Mutations in a minibinder against an RRF2 family protein

The target was an RRF2 family protein with this sequence: MQIPSRFTIATHMLIIIALEGKESKVTSDFLAASVGVNPVIIRKILSQLKKAELISVARGTGGTEIVKDLKDISLLDVYQAVECLGKTGQLFSFHDNPNPNCPVGAHIHDVLDQKLERIQLTMEAELGQTSLEKVVADAESQMKD

The starting minibinder was: SPFYDDLRRNANNKFLRFLLGLPSEELFLPVMRTIAHQLRNPRNRRRFQARIERLFGEREYREFMEVLRAFARLEQ

Predicted complex (target, then binder):
């Protein structure tokens, strides 16, 4: 079984913390129940969000809150906090050993590397333009419908 | 913008030319802003540096960083 995208799980969790944290303590068990994933995954993502300084977890209580203004958190900040990227932060993994005895294999990095970097930079810019404030507002709008 | 126009006419840096080759000027500025934001985090800076140096070279990265710092000051 493939692990689900941590980005969408983390975003779901942050929406809950932003909305439900106004009225009650948001625990890891509550998050796991709403998101529908193994609590181990929830705790791993909470650790990543804390290390990225997006949330705090109260010592001894397990309560979670967002520690920045929602308008100052972008979807890129969330993505960078929780996604497992390659060693140098690359979005696409590249196969290890293209055959150097084939003209295509010998040149495949020269053909693809800059195209993949363009895709990554463009994707990162798009994520950076969307705030968590907008995401939470959209979630509230959908809940009213 | 004058900043974009100056770079387009005068930049010979390979990574800057790559960024200037984005489909439109409207993509160049958001990409530069995003990079400036990301590099405030030291882990992101090390990853970005390694990636750009691998693709374009160490000199290209250093020259880009000078341009990025100037860009960030103009955005203030």
């Amino acid at each position: 079984m493939q692990i689900p995208s941590r980005f969408t799980i983390a975003t779901h969790m942050l929406i809950i913390i932003a909305l439900e944290g106004k009225e009650s303590k948001v625990t890891s068990d509550f998050l796991a129940a709403s998101v529908g994933v193994n609590p181990v995954i929830i705790r791993k993502i909470l650790s990543q969000l804390k290390k990225a300084e997006l949330i705090s977890v109260a010592r001894g209580t397990g309560g979670t809150e967002i520690v920045k203004d929602l308008k100052d958190i972008s979807l890129l900040d969330v993505y960078q906090a929780v996604e497992c990227l390659g060693k140098t932060g690359q979005l696409f993994s590249f196969h290890d050993n293209p055959n150097p005895n084939c003209p295509v294999g010998a040149h495949i990095h020269d053909v693809l590397d800059q195209k993949l970097e363009r895709i990554q930079l463009t994707m990162e810019a798009e994520l950076g333009q969307t705030s968590l404030e907008k995401v939470v507002a959209d979630a509230e709008s959908q809940m009213k419908d | 913008s004058p900043f974009y126009d100056d770079l387009r006419r005068n930049a010979n840096n390979k990574f800057l030319r790559f960024l200037l080759g984005l489909p439109s000027e409207e993509l160049f500025l958001p990409v530069m802003r995003t990079i400036a934001h990301q590099l405030r985090n030291p882990r992101n800076r090390r990853r970005f540096q390694a990636r750009i140096e691998r693709l374009f070279g160490e000199r290209e990265y250093r020259e880009f960083m000078e341009v990025l710092r100037a860009f960030a000051r103009l955005e203030q």

All structures and binding effects described here were predicted by computation, and none was measured.

The first variant was P30->W/R51->T. Binder P30, in helix 3, had grazed target A125 and Q129, while R51, in helix 4, had formed a salt bridge with target E117, hydrogen-bonded to the T88 backbone and touched Q90. With these mutations, predicted affinity fell sharply, and the starting design was kept. The variant could not be placed reliably on the target. Losing the arginine's polar contacts was a plausible cause, though the bulky tryptophan may have contributed.

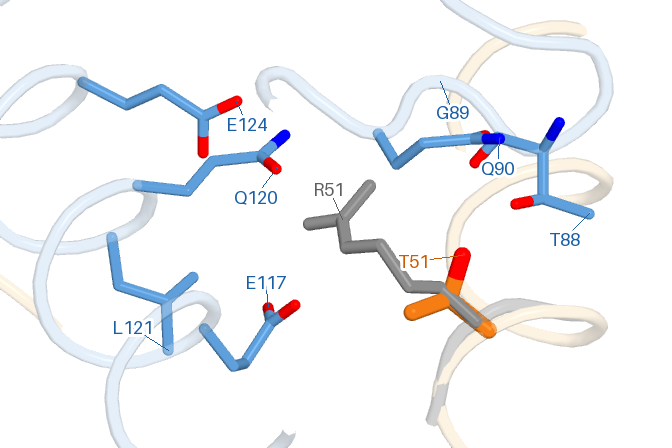
Binder R51->T, laid onto the earlier design's pose, with the old side chain in gray, the new in orange and target residues including T88, Q90 and E117 in blue. Only one of the repeated predictions is pictured each time, with dashes for its possible hydrogen bonds; only those that persist from model to model count as bonds in the text.

P30->R changed the same lightly engaged proline on its own. It was a predicted improvement and became the best design so far. R30 formed a salt bridge with target E126 and lay against Q129, suggesting that a long, positive side chain could reach partners that proline could not. Binder L27 also met target T122, and binder R51 exchanged its backbone hydrogen bond for a salt bridge with target E124.

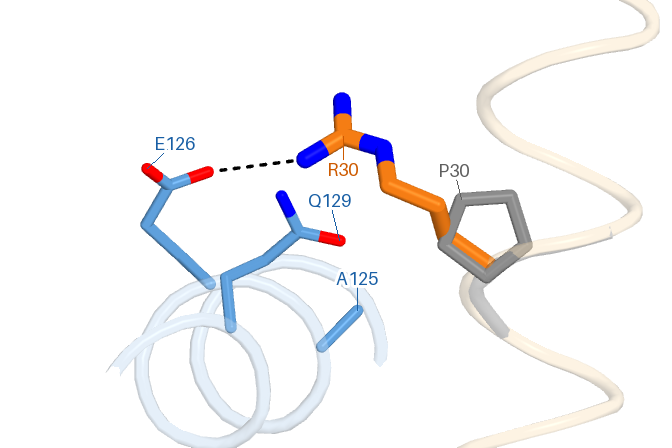
Binder P30->R beside target A125, E126 and Q129.

Q38->H/R51->D replaced a helix 3 glutamine resting on target L76 and Q80, and the arginine now paired with target E117 and E124. The prediction was strongly detrimental, and both mutations were dropped. No dependable binding arrangement emerged. Aspartate would probably be repelled by the two glutamates, although its effect could not be separated from the histidine's.

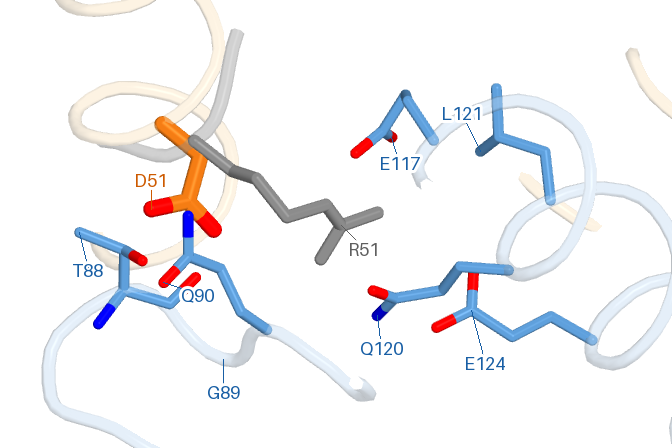
Binder R51->D, laid onto the earlier design's pose, near target E117, Q120 and E124.

Q38->Y altered only the glutamine that touched target L76 and Q80. The expected effect on affinity was detrimental, so glutamine stayed. Tyrosine kept the contact with Q80 but lost L76, and binder R54 lost a salt bridge with target D113. The large, rigid ring may have fitted this site poorly.

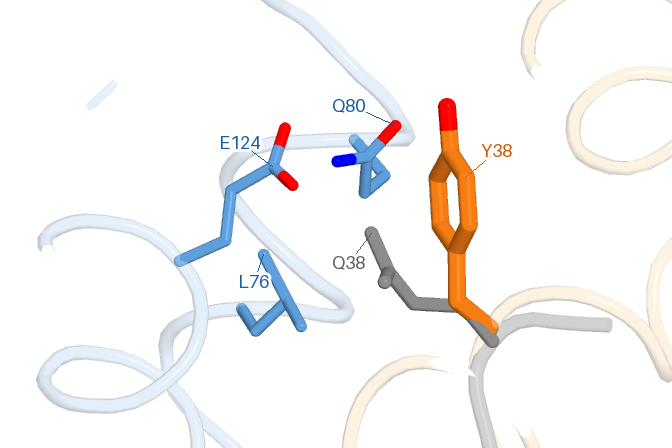
Binder Q38->Y beside target L76, Q80 and E124.

N44->L/R47->G changed two helix 4 residues: N44 had hydrogen-bonded to target Q80, and R47 had leaned on target G89. The variant was predicted to bind about as well as the best design so far and was not adopted. Leucine still touched Q80, while glycine only brushed target T88. Binder R51 regained its bond to the T88 backbone but lost target E124, and binder I35 met target L121. These gains and losses may have offset each other.

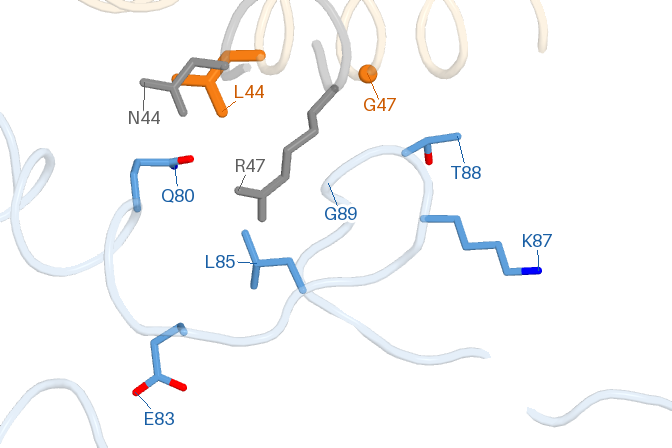
Binder N44->L/R47->G near target Q80, E83, T88 and G89.

F18->M/Q38->I replaced a helix 2 phenylalanine lying against target Q114, E117 and R118, along with the glutamine on target L76 and Q80. With this pair, predicted affinity rose, and both mutations were carried forward. Each new side chain kept its predecessor's partners. Elsewhere, binder R30, I35 and N44 gained packing while T34 and R51 lost some. Flexible methionine may have settled more easily among the target's long side chains, and isoleucine may have better matched nonpolar L76, but neither mutation was tested alone.

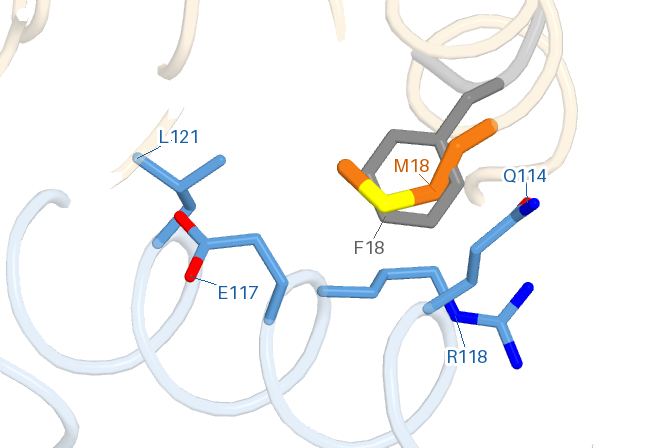
Binder F18->M beside target Q114, E117, R118 and L121.

L39->A/L55->R replaced two leucines. L39, in helix 3, had no lasting contact with the target, whereas L55, in helix 4, sat against target D113 and E117. The computed result improved on the best design so far, and both mutations were kept. R55 formed salt bridges with both acidic residues, binder F56 gained contact with target E117, and A39 stayed out of the interface. Matching an acidic patch with a positive side chain offered one explanation, though an indirect effect of the alanine remained possible.

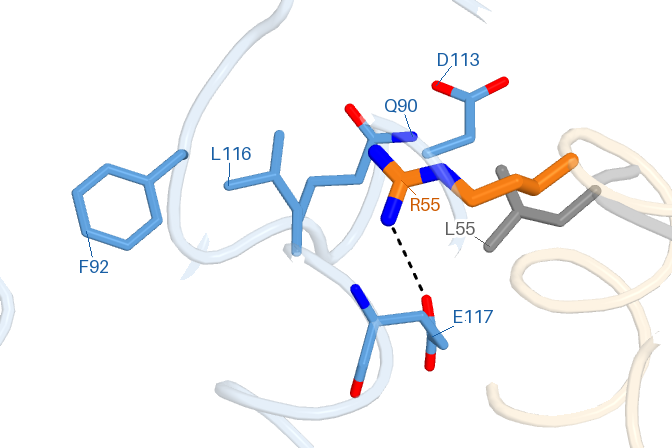
Binder L55->R near target Q90, D113 and E117.

In F15->V/N44->R, the helix 2 phenylalanine had covered target L121, and the asparagine had hydrogen-bonded to target Q80. The variant was predicted to be detrimental and was set aside. Valine no longer reached L121. R44 gained a salt bridge and a backbone hydrogen bond with target D77, but binder R43 ended up near the similarly charged target K51. Lost hydrophobic packing, that repulsion or both probably outweighed the new bonds.

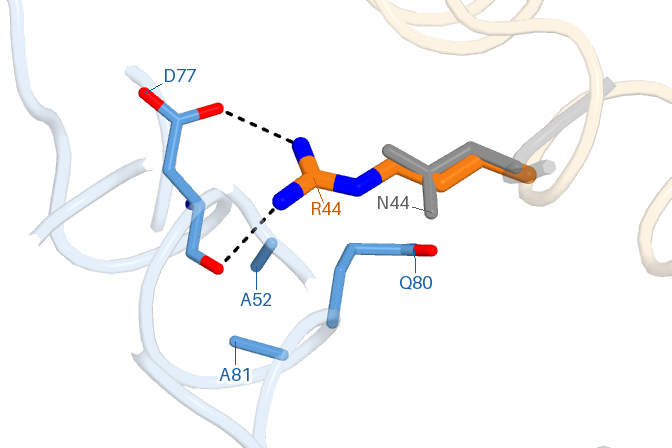
Binder N44->R beside target A52, D77, Q80 and A81.

I38->S put a small polar residue where isoleucine had contacted target L76 and Q80. The modelled effect on affinity was unfavorable, and isoleucine was retained. Serine hydrogen-bonded to Q80 but gave up the packing, and binder H37 lost its hydrogen bond to target D77. Nonpolar contact appeared to be worth more here than an added polar bond.

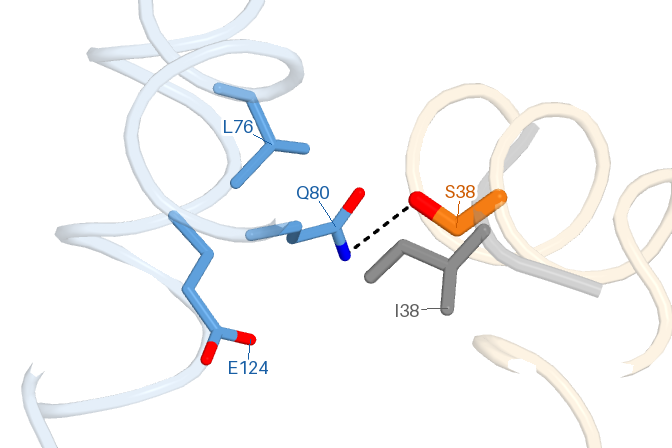
Binder I38->S beside target L76, Q80 and E124.

R55->Y replaced the arginine that bridged to target D113 and E117. This variant was predicted to bind less well and was discarded. Tyrosine hydrogen-bonded to target Q90 and touched Q90 and D113, but both salt bridges disappeared, as did the contact of binder F56 with target E117. A rigid, neutral ring that no longer engaged E117 seemed a poorer match for the patch.

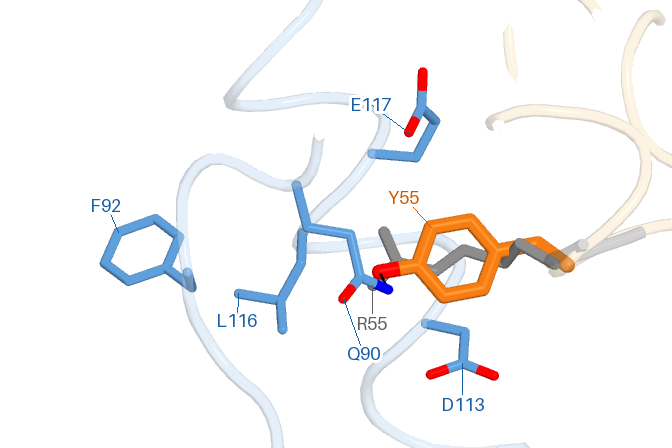
Binder R55->Y near target Q90, D113 and E117.

K14->R/I38->R changed a helix 2 lysine resting on target Q114 and the isoleucine on target L76 and Q80. With the two arginines, computed affinity fell, and neither was kept. R14 only skimmed Q114, and R38 left both former partners for a salt bridge with target E124. The result again suggested that packing at position 38 mattered, although R14 may have shared the cost.

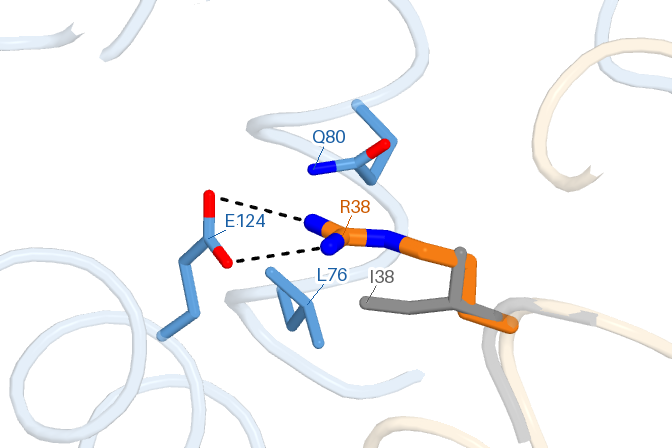
Binder I38->R beside target L76, Q80 and E124.

T34->W enlarged a helix 3 threonine that sat against target E124 and A125. The prediction was a large regression from the best design so far, so threonine stayed. The modelling gave no trustworthy placement from which to read contacts. Most likely the binder and target helices approached too closely here to admit a tryptophan.

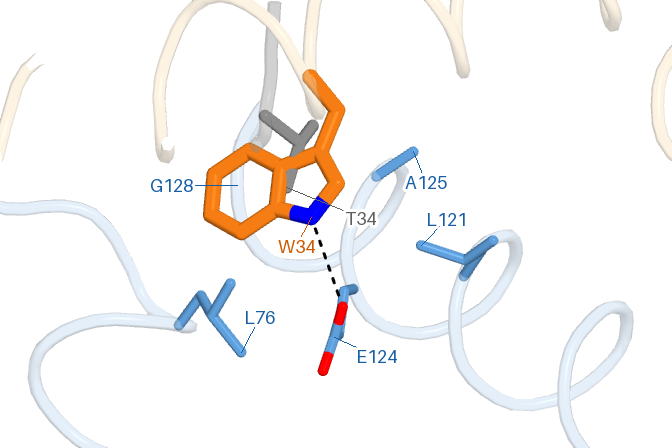
Binder T34->W near target L121, E124 and A125.

I35->L/I38->Q reshaped the helix 3 side chain touching target L121 and restored the original glutamine where isoleucine met target L76 and Q80. The computed verdict was detrimental, and both isoleucines remained. L35 still touched L121, while Q38 touched only L76. This was consistent with a preference for isoleucine at 38, but the altered branching at 35 could also have mattered.

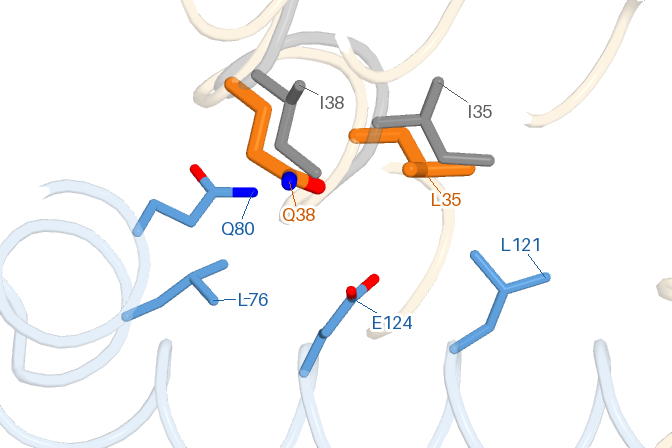
Binder I35->L/I38->Q beside target L76, Q80, L121 and E124.

K14->R/M18->Y replaced the lysine on target Q114 and the methionine spanning target Q114, E117 and R118. The expected effect on affinity was severely detrimental, and the pair was dropped. R14 again made only glancing contact, tyrosine shifted from target E117 toward K115, and binder N44 lost its hydrogen bond to target Q80. The tyrosine may have been too large for the site, though these modest contact changes did not fully explain so large a decline.

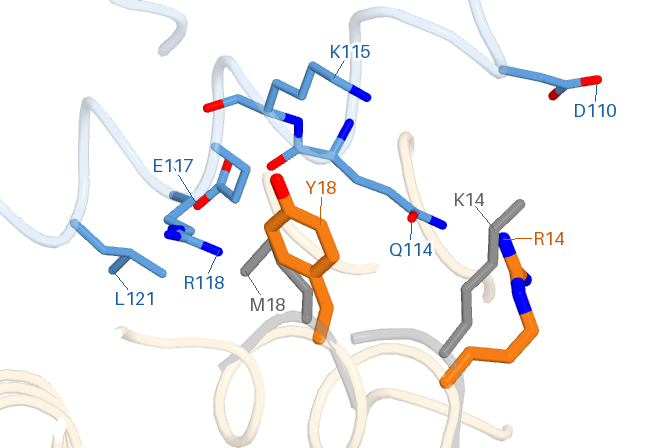
Binder K14->R/M18->Y near target Q114, K115, E117 and R118.

G21->R/R55->M changed a helix 2 glycine that scarcely reached target R118 and the arginine paired with target D113 and E117. The variant was predicted to bind much as before, leaving the best design so far unchanged. R21 lay against R118 despite their like charges, and methionine ran along target D113, Q114 and E117. Binder V31 gained packing with target L121, while binder I52 and F56 lost target E117. Packing by a long, flexible side chain may have substituted for the salt bridges, unless R21 masked a loss.

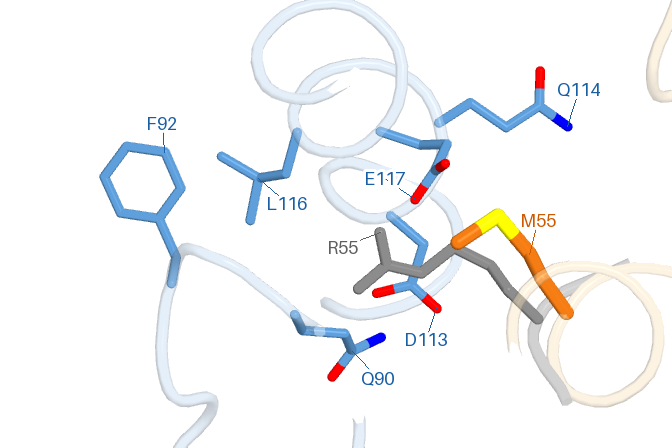
Binder R55->M near target D113, Q114 and E117.

V31->S/H37->N altered two helix 3 residues: the valine had lightly touched target L121 and A125, and the histidine had hydrogen-bonded to target D77. With these mutations, predicted affinity dropped steeply, and neither was retained. Neither new side chain held a steady contact with the target, although binder F15 gained one with target E117. The missing D77 bond and the loss of nonpolar surface near L121 were both plausible causes.

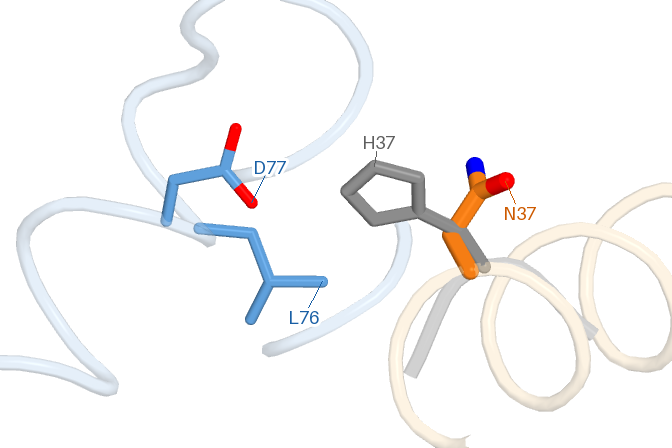
Binder H37->N beside target L76 and D77.

The best design overall carried F18->M/P30->R/Q38->I/L39->A/L55->R. It had a confidently modelled interface and was predicted to bind far better than the starting design.

Its sequence was: SPFYDDLRRNANNKFLRMLLGLPSEELFLRVMRTIAHIARNPRNRRRFQARIERRFGEREYREFMEVLRAFARLEQ

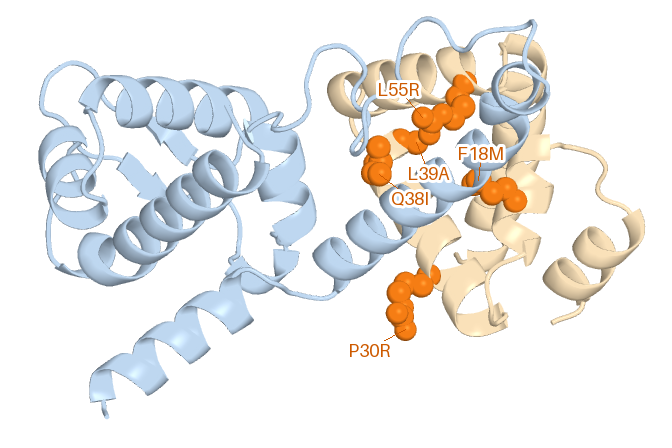
The whole final complex, with the target in pale blue, the binder in pale orange and the side chains that differ from the start as orange spheres.

Taken together, the predictions favored a binder that covered target L76 and L121 with nonpolar side chains and met the nearby acidic residues with positive ones. The packing came from binder F15 and I35 on target L121, M18 along target Q114, E117 and R118, and a medium-sized nonpolar residue at binder position 38, where isoleucine fared best. The polar contacts included binder R51 with target E117 and E124, and binder H37 with target D77. Arginine at binder position 30 was the only gain isolated by a single mutation, although in the final model it rested on target A125 and Q129 without its earlier salt bridge. Binder position 55 appeared to suit a long, flexible side chain over target D113 and E117, either arginine or possibly methionine.

The predictions argued against placing tryptophan at binder position 34, where a compact threonine fitted, serine or tyrosine at 38, or tyrosine at 55. With less certainty, because the mutations came in pairs, they also disfavored replacing binder R51, shrinking F15, putting tyrosine at 18 or arginine at 14 or 38, and giving up V31 and H37 together. New hydrogen bonds or salt bridges were generally not favored when they came at the expense of existing packing.